The target is virulence-associated protein I from the Terrabacteria group, or possibly one domain of it: MNNWESPIHPGEILADELEEINLDVSQLATRINISENELEQILKRQGNITGDIALKLGRFFNTGAEIWMNLQKAYELDIAREKLGNTLEKIIPYQSLSSG

The starting binder is a nanobody: QVQLVESGGGLVQPGGSLRLSCAASGFTFSSDYRYYMGWFRQAPGQGLEAVAAINDRLGLIYYADSVKGRFTISRDNSKNTLYLQMNSLRAEDTAVYYCAAIRLLNIYLSGYADYWGQGTLVTVSS

Predicted structure:
């Protein structure tokens, strides 16, 4: 069950924009030469935006690739923070012991 | 219900600075992660141009090429206020500036925002 504070998968953003422009997954797959199954995995929040996919989406939507990679980055960090919880705090930051 | 109110516009000399503010009511900046909050402008005789937008939740910031390095967008969630710091202003920055909430990809596609302010005039004149 998702809420407004849940990690945002890039596929959620892609789905919203496909609906906005009334384009289905099969049409997008054909237009940008990505397998329909690969796009479906992204839309189902199970596949990743890779560099290749980001470039293709960036060209198609005229956004550039960076927004797509930033969405993927934000998602991966959010998921990792949820998994790690307070165990991340057990890692002691590097402290220089130099004489300097 | 939703109101976005801009302030801080005015007359400034080329090379000068202004800071625009956008106070939101009936809308909380962080409550819908699917939006940029941002600034658009319309110069006399021209269409709307997206200037800058931010989504802190996703770590996303947009700047138009024409303003990169000169303008800085930021927000203060405790005051539910969006800011645009405009430095090194030029005559071509003269426009009515609007605060808006726009879905993430629409800033690249249609340019239509779901919510708009009334605008604040910025005039850059020598």
């Amino acid at each position: 069950m998702n809420n407004w504070e849940s990690p945002i998968h890039p596929g959620e953003i892609l789905a919203d924009e496909l609906e906005e422009i009334n384009l289905d997954v099969s049409q997008l797959a054909t237009r940008i030469n990505i397998s329909e199954n690969e796009l479906e995995q992204i839309l189902k929040r199970q596949g990743n935006i890779t560099g290749d996919i980001a470039l293709k989406l960036g060209r198609f939507f005229n956004t550039g690739a960076e927004i797509w990679m930033n969405l993927q980055k934000a998602y991966e960090l959010d998921i990792a923070r949820e998994k790690l919880g307070n165990t991340l705090e057990k890692i002691i930051p590097y402290q220089s012991l130099s004489s300097g | 219900q939703v109101q976005l109110v801009e302030s801080g516009g005015g007359l400034v000399q080329p090379g000068g600075s202004l800071r625009l503010s956008c106070a939101a009511s009936g809308f909380t900046f962080s409550s819908d992660y699917r939006y940029y909050m941002g600034w658009f402008r319309q110069a006399p005789g021209q269409g709307l141009e997206a200037v800058a937008a931010i989504n802190d939740r996703l770590g996303l910031i947009y700047y138009a090429d024409s303003v990169k390095g000169r303008f800085t967008i930021s927000r203060d969630n405790s005051k539910n206020t969006l800011y645009l710091q405009m430095n090194s202003l030029r005559a071509e920055d003269t426009a009515v500036y609007y605060c808006a909430a726009i879905r993430l990809l629409n800033i690249y596609l249609s340019g239509y925002a779901d919510y708009w302010g009334q605008g604040t005039l910025v005039t850059v004149s020598s």

The site is mostly helical. On the target, Ile8, Ile13, Phe61, Ile67, Trp68 and Leu71 offer hydrophobic surface, while Glu12, Asp16, Glu17, Glu20 and Asp78 supply negative charge. The nanobody meets it with its three binding loops, CDR1, CDR2 and CDR3. Residues are numbered sequentially along each chain, without an antibody numbering scheme.

Every structure and outcome here is a computed prediction, and none comes from an experiment. Each variant makes substitutions in the best binder so far, the incumbent, and replaces it only if favored over it.

The first variant combines Leu60→Phe in CDR2 with Arg103→His, Leu104→Phe and Asn106→Tyr in CDR3. Leu60 rests on the target's Asn70 and Leu71, Arg103 forms a salt bridge with its Glu20, Leu104 touches its Ile13, and Asn106 grazes its Glu17 and Glu20. The calculation disfavors the set, and no reliable pose emerges. Lost charge or crowding by the new rings could be responsible.

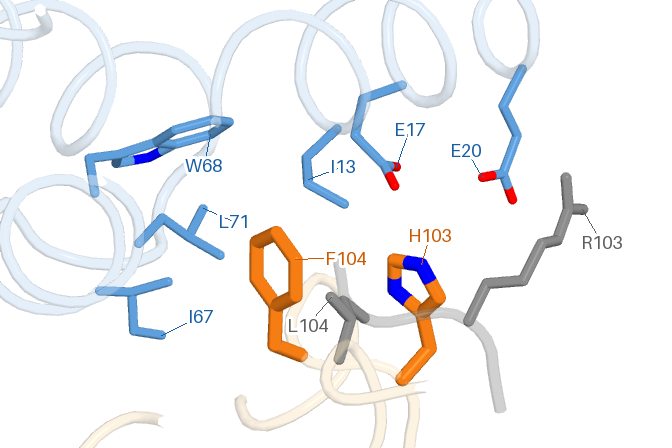
Leu104→Phe and Arg103→His near target Ile13 and Glu20, with old side chains gray, new ones orange and target residues blue. In every panel, a dashed line is a polar contact in that particular model; only those that persist from model to model count as bonds in the text.

Next come Tyr33→Arg, Arg57→Lys, Ile102→Val and Tyr108→Phe. Tyr33, in CDR1, lies against target Ile8. Arg57, in CDR2, pairs with target Asp78 and hydrogen-bonds to the backbone of target Ser6. In CDR3, Ile102 has no lasting contact and Tyr108 covers target Thr63 and Ile67. This variant is disfavored, and its placement is too uncertain to suggest a culprit.

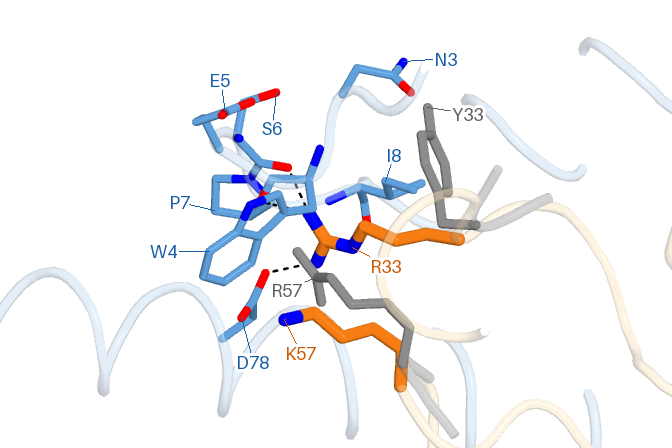
Tyr33→Arg and Arg57→Lys beside target Ser6, Ile8 and Asp78.

Tyr33→Asn, Arg57→Pro, Leu60→Asn and Tyr108→Gly alter all three loops, replacing residues whose target partners include Ile8, Asp78, Leu71 and Ile67, respectively. The combination is disfavored by the calculation and has no dependable pose. It plausibly removes too much packing surface, and proline and glycine may also disturb the loops.

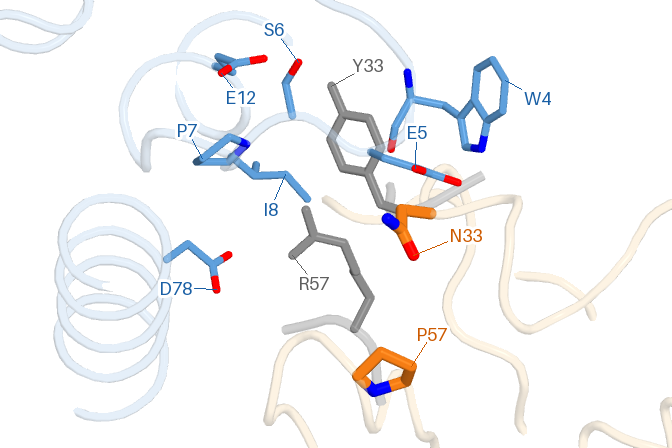
Tyr33→Asn and Arg57→Pro, overlaid on the incumbent's pose, near target Ile8 and Asp78.

Within CDR1, Tyr33→Arg is paired with Arg34→Pro. The tyrosine touches target Ile8, while Arg34 forms salt bridges with target Glu12 and Asp16. The calculation disfavors the pair and cannot place the binder with confidence. Proline has no charge to offer those acids and restricts the backbone, either of which might matter.

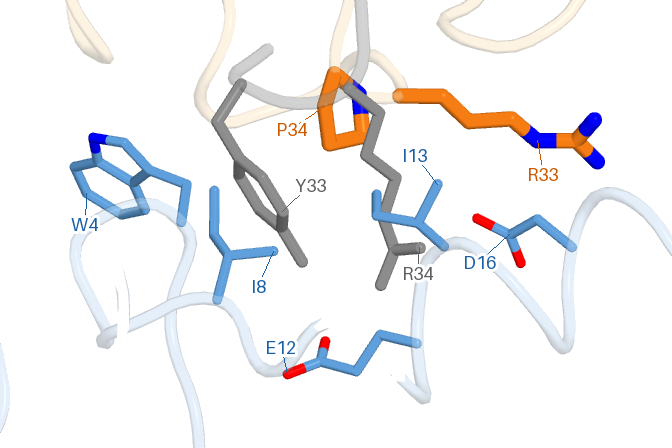
Tyr33→Arg and Arg34→Pro, overlaid on the incumbent's pose, near target Ile8, Glu12 and Asp16.

Tyr108→Phe alone removes just the hydroxyl from the ring lying on target Thr63 and Ile67. It is disfavored, with no trustworthy pose. The hydroxyl seems to help in the starting design, although the contacts do not show how.

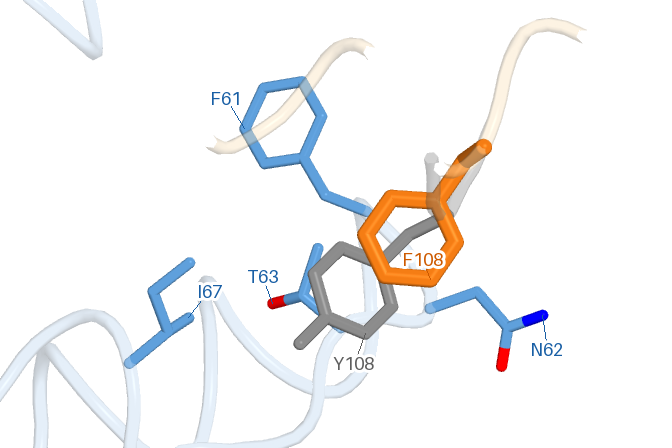
Tyr108→Phe beside target Phe61, Asn62, Thr63 and Ile67.

Another variant makes Ser30→Gly, Ser31→Phe, Tyr108→Asp and Leu109→Phe. Neither serine has a stable partner, while Tyr108 meets target Thr63 and Ile67 and Leu109 meets target Phe61. The calculation rates it about level with the incumbent. The binder shifts, leaving Asp108 and Phe109 out of contact and taking Leu60 off target Asn70. Meanwhile its Phe29, Arg103 and Leu104 pick up target Ile8, Glu17 and Ile67, respectively, which may offset the losses.

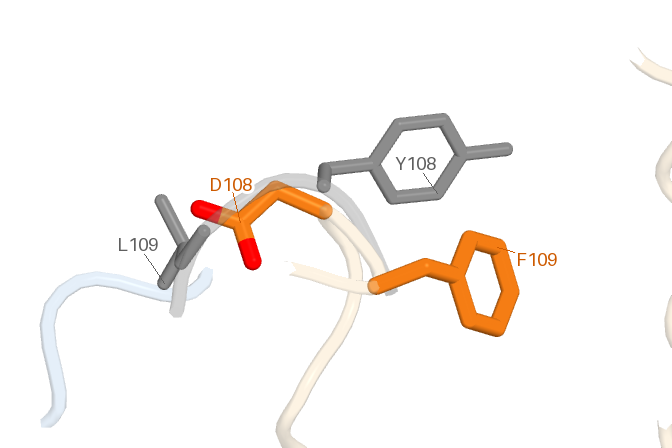
Tyr108→Asp and Leu109→Phe, with the old binder overlaid on the new pose and no target residue near enough to draw.

Tyr33→Asn and Leu109→Lys change the side chains facing target Ile8 and Phe61. The result is neither favored nor disfavored. Asn33 still touches target Ile8, Lys109 finds no steady partner, and Arg103 adds a salt bridge to target Glu17. A charge pair may be compensating for lost hydrophobic contact.

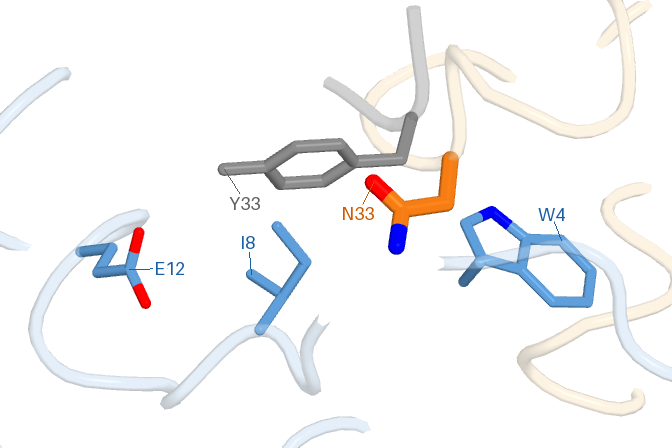
Tyr33→Asn near target Trp4, Ile8 and Glu12.

Tyr33→Asn is then tried by itself, again replacing the ring on target Ile8. The calculation disfavors it and yields no convincing pose. Asparagine may offer too little packing surface. Its cost was apparently masked by Leu109→Lys, a reminder that a neutral combination need not consist of neutral parts.

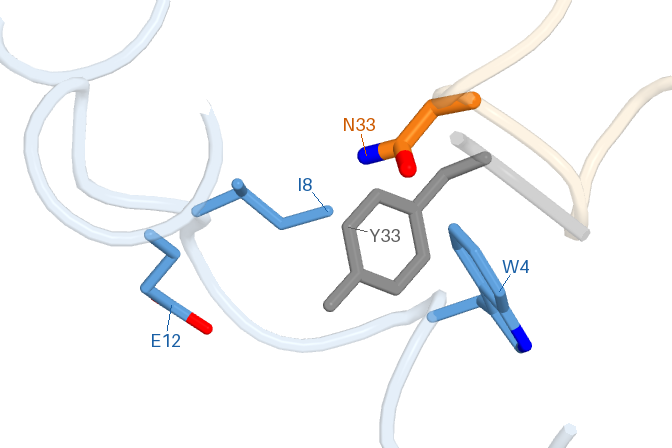
The lone Tyr33→Asn substitution beside target Trp4, Ile8 and Glu12.

Ser31→Thr changes a residue with no regular contact, and its companion Tyr108→Arg replaces the ring on target Thr63 and Ile67. This variant is disfavored, and its position is unresolved. Arginine may suit that uncharged patch poorly, though its effect is not isolated.

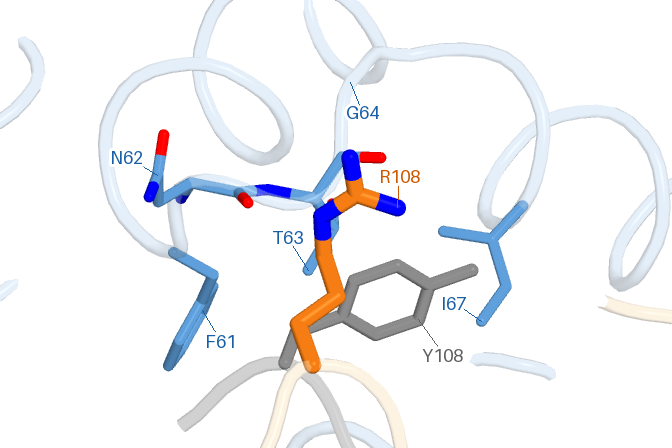
Tyr108→Arg, overlaid on the incumbent's pose, near target Thr63 and Ile67.

Tyr33→Pro, Arg57→Asp, Tyr108→Arg and Leu109→Ile replace residues that reach target Ile8, Asp78, Ile67 and Phe61, among others. The calculation disfavors them, leaving no firm pose. One possible cost is that Asp57 puts a negative charge where arginine paired with a target acid.

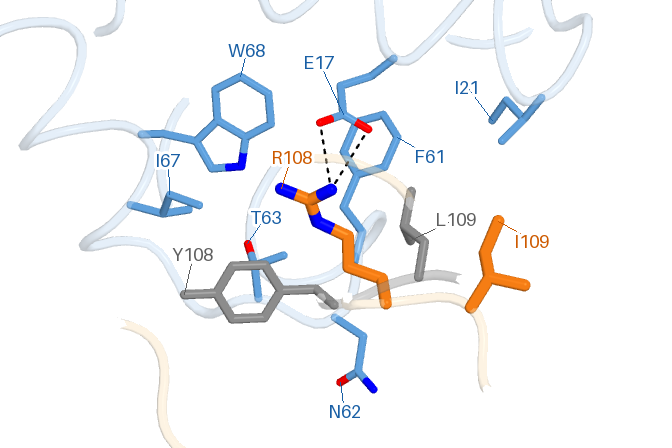
Tyr108→Arg and Leu109→Ile near target Phe61, Thr63 and Ile67.

The next set is Tyr33→Arg, Gly59→Arg, Ile107→Leu and Tyr108→Phe. Tyr33 sits on target Ile8 and Tyr108 on target Thr63 and Ile67, while Gly59 and Ile107 have no consistent partners. This variant is favored by the calculation and becomes the incumbent, carrying all four substitutions forward.

Arg33 lies along target Ile8 and Ile13 and forms salt bridges with target Glu12 and Asp16. Arginine suits such a boundary because it has a hydrocarbon stem and a charged tip. Arg59 touches target Ala74 and pairs with target Asp78, though close to the like charge of target Arg81. Leu107 remains out of contact, and Phe108 only brushes the surface. The new salt bridges are a plausible source of the gain, but Arg33 also appeared in two disfavored variants, so context seems to matter.

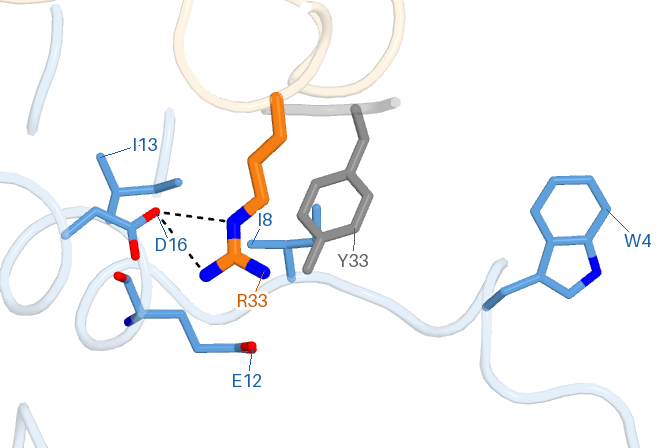
Tyr33→Arg among target Ile8, Glu12, Ile13 and Asp16.

Arg33→Gln and Arg57→Lys follow. Arg33 has the contacts just described, and Arg57 now lies against target Glu5 and Ile8 while hydrogen-bonding to the backbone of target Trp4 and Ser6. The pair is disfavored. The binder adopts a different pose in which neither new residue holds a contact. Glutamine lacks the charge and lysine lacks arginine's broad hydrogen-bonding tip, so either could contribute.

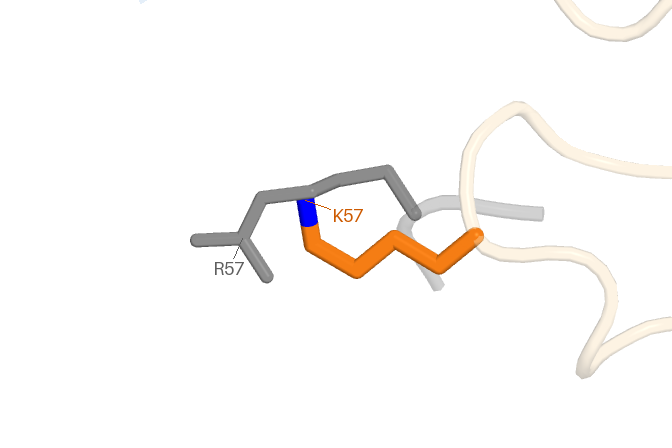
Arg57→Lys, with the old binder overlaid on the new pose and no target residue in drawing range.

Ile61→Thr in CDR2 and Tyr112→Asp in CDR3 change binder residues that make no sustained contact with the target. The calculation favors this variant, and both substitutions are kept. Neither new side chain engages the target. Elsewhere, Arg103 gains a hydrogen bond to the backbone of target Asp16 and Leu104 settles against target Glu17 and Ile67, while some packing on target Asp16, Thr63 and Ala74 is lost. The benefit may be indirect, through the way the loops sit.

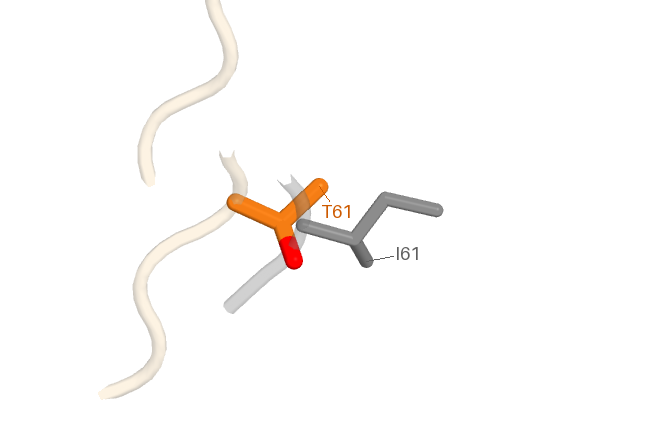
Ile61→Thr, with no target residue close enough to show.

Arg33→Tyr, Arg57→Lys, Leu107→Thr and Phe108→Asp come together. In the incumbent, Arg33 spans the target's Ile8, Glu12, Ile13 and Asp16, Arg57 touches its Ile8, Leu107 is free, and Phe108 now covers its Asn62, Thr63 and Ile67. The variant is strongly disfavored. In a shifted pose, Tyr33 keeps the isoleucine contacts without the salt bridges, Lys57 stays on target Ile8, and Asp108 disengages. Losing both charge pairing and ring packing probably hurts, although Asp108 was tolerated in an earlier combination.

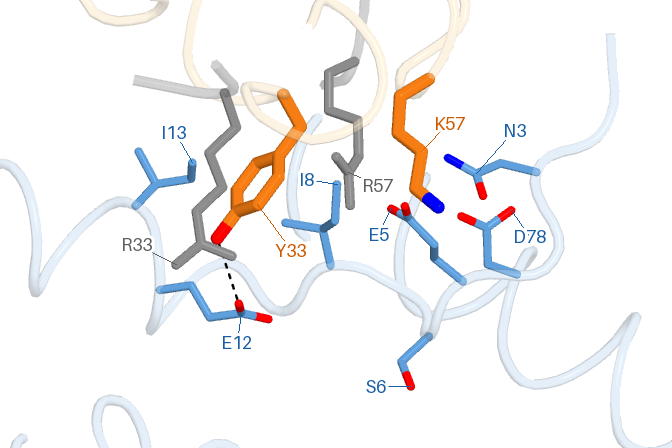
Arg33→Tyr and Arg57→Lys near target Ile8, Glu12 and Ile13.

Another variant joins Leu60→Pro, Arg103→Tyr, Asn106→Ser and Phe108→Leu. Leu60 meets the target's Asn70 and Leu71, Arg103 holds its Glu17, Glu20 and Asp16 backbone, Asn106 skims its Glu20 and Ile21, and Phe108 covers the patch around its Thr63. The calculation disfavors this by a wide margin and finds no credible pose. Removing Arg103's charge is a reasonable suspect, but the other changes could matter as much.

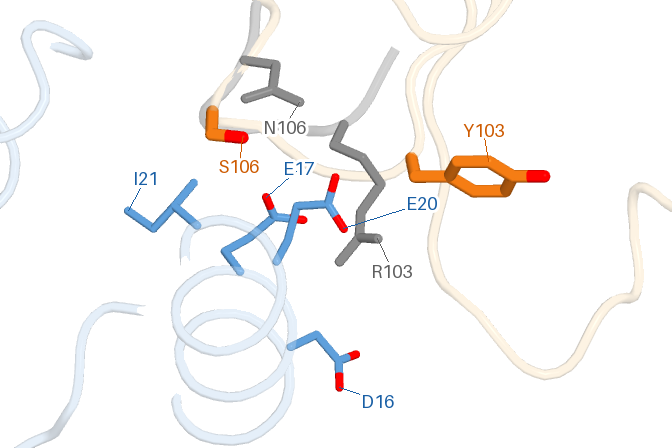
Arg103→Tyr and Asn106→Ser, overlaid on the incumbent's pose, near target Asp16, Glu17, Glu20 and Ile21.

Tyr36→Phe takes the hydroxyl off a CDR1 residue with no persistent target contact. It is strongly favored by the calculation and joins the incumbent. Phe36 does not engage the target either, and the only new contact is packing between binder Arg103 and target Glu17. That hardly explains so large a gain, which might instead arise from packing within the nanobody.

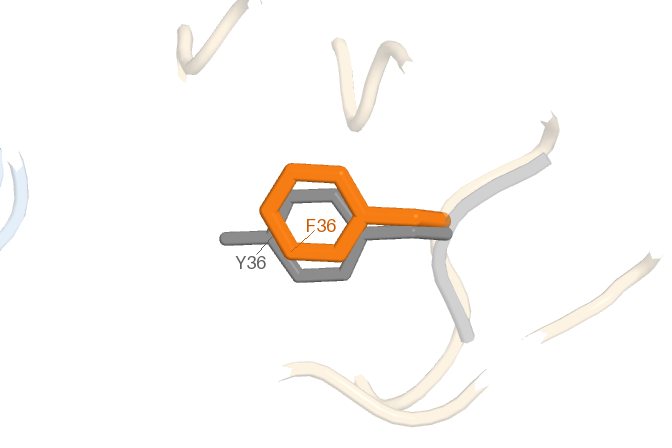
Tyr36→Phe, with no target residue near enough to appear.

Leu58→Ser replaces a CDR2 side chain nestled among target Ile8, Ile13 and Leu71. The calculation strongly disfavors it, and the binder can no longer be placed reliably. Here the cost belongs to a single substitution, most likely because serine is too small and polar to fill that hydrophobic patch.

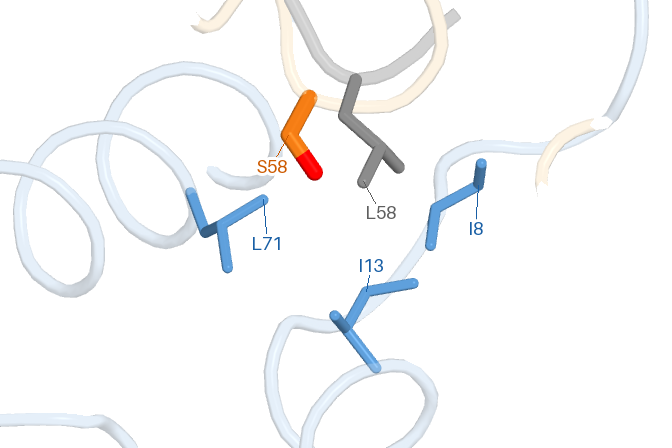
Leu58→Ser, overlaid on the incumbent's pose, among target Ile8, Ile13 and Leu71.

Phe108→Ser and Leu109→His change the ring on target Asn62, Thr63 and Ile67 and the leucine on target Phe61. The pair is heavily disfavored. Both new residues merely graze target Asn62, and binder Leu104 and Leu105 lose their backbone hydrogen bonds to target Glu17. In this incumbent, the hydrophobic pair may help hold the neighboring stretch of CDR3 in place.

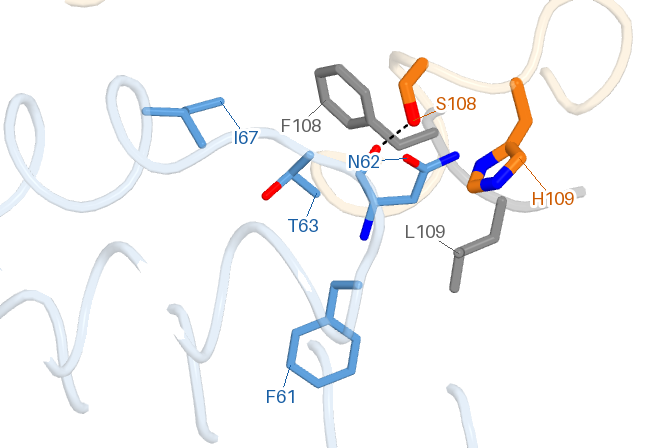
Phe108→Ser and Leu109→His beside target Phe61, Asn62, Thr63 and Ile67.

Asn106→Gly and Leu109→Phe replace a residue lightly touching target Glu20 and Ile21 and the leucine against target Phe61. The calculation strongly disfavors the variant. Gly106 makes a backbone hydrogen bond to target Glu17, and Phe109 moves onto target Thr63. Binder Arg57 and Arg103 gain salt bridges, but Arg33 loses target Ile13 and Asp16, and Arg103 loses its bond to the target backbone. The new contacts seem not to repay those displaced.

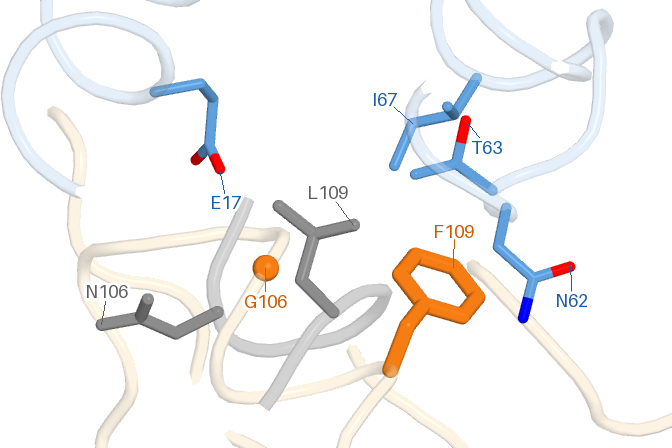
Leu109→Phe and Asn106→Gly near target Glu17 and Thr63, with the old binder overlaid on the new pose.

The best design overall carries Tyr33→Arg, Tyr36→Phe, Gly59→Arg, Ile61→Thr, Ile107→Leu, Tyr108→Phe and Tyr112→Asp. The calculation strongly favors it over the start and models its interface with confidence.

Its sequence is: QVQLVESGGGLVQPGGSLRLSCAASGFTFSSDRRYFMGWFRQAPGQGLEAVAAINDRLRLTYYADSVKGRFTISRDNSKNTLYLQMNSLRAEDTAVYYCAAIRLLNLFLSGDADYWGQGTLVTVSS

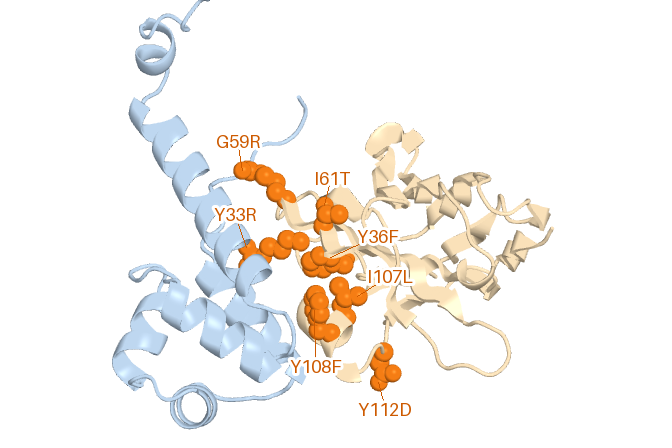
The whole final complex, with the target pale blue, the binder pale orange and side chains that differ from the start as orange spheres.

Against this target, the predictions favor hydrophobic packing bordered by arginines. The clearest need is a nonpolar side chain such as leucine at binder position 58, against target Ile8, Ile13 and Leu71. Binder Leu60, Leu104 and Leu105 extend that packing across target Phe61, Ile67, Trp68 and Leu71, and the latter two leucines offer their backbone to target Glu17. Binder Phe108 and Leu109 cover the target loop from Phe61 to Thr63, and appear less replaceable in the improved design than those positions were at the start.

Around this core, the favored binder pairs Arg33 with target Glu12 and Asp16, Arg57 with target Glu5, Arg59 with target Asp78, and Arg103 with target Glu17 and Glu20. Support for these arginines comes from combined substitutions, so their individual worth is uncertain. Away from the contacts, the predictions favor Phe36 in the binder, and Thr61 with Asp112 as a pair.

The calculations argue against making binder position 58 small and polar, doing away with the hydrophobic pair at 108 and 109, or trading away the arginines. Every variant that put proline into a binding loop is also disfavored, though proline was never tested alone. Like charges remain close, binder Arg59 to target Arg81 and binder Asp114 to target Glu20, and whether relieving them would improve predicted binding is untested.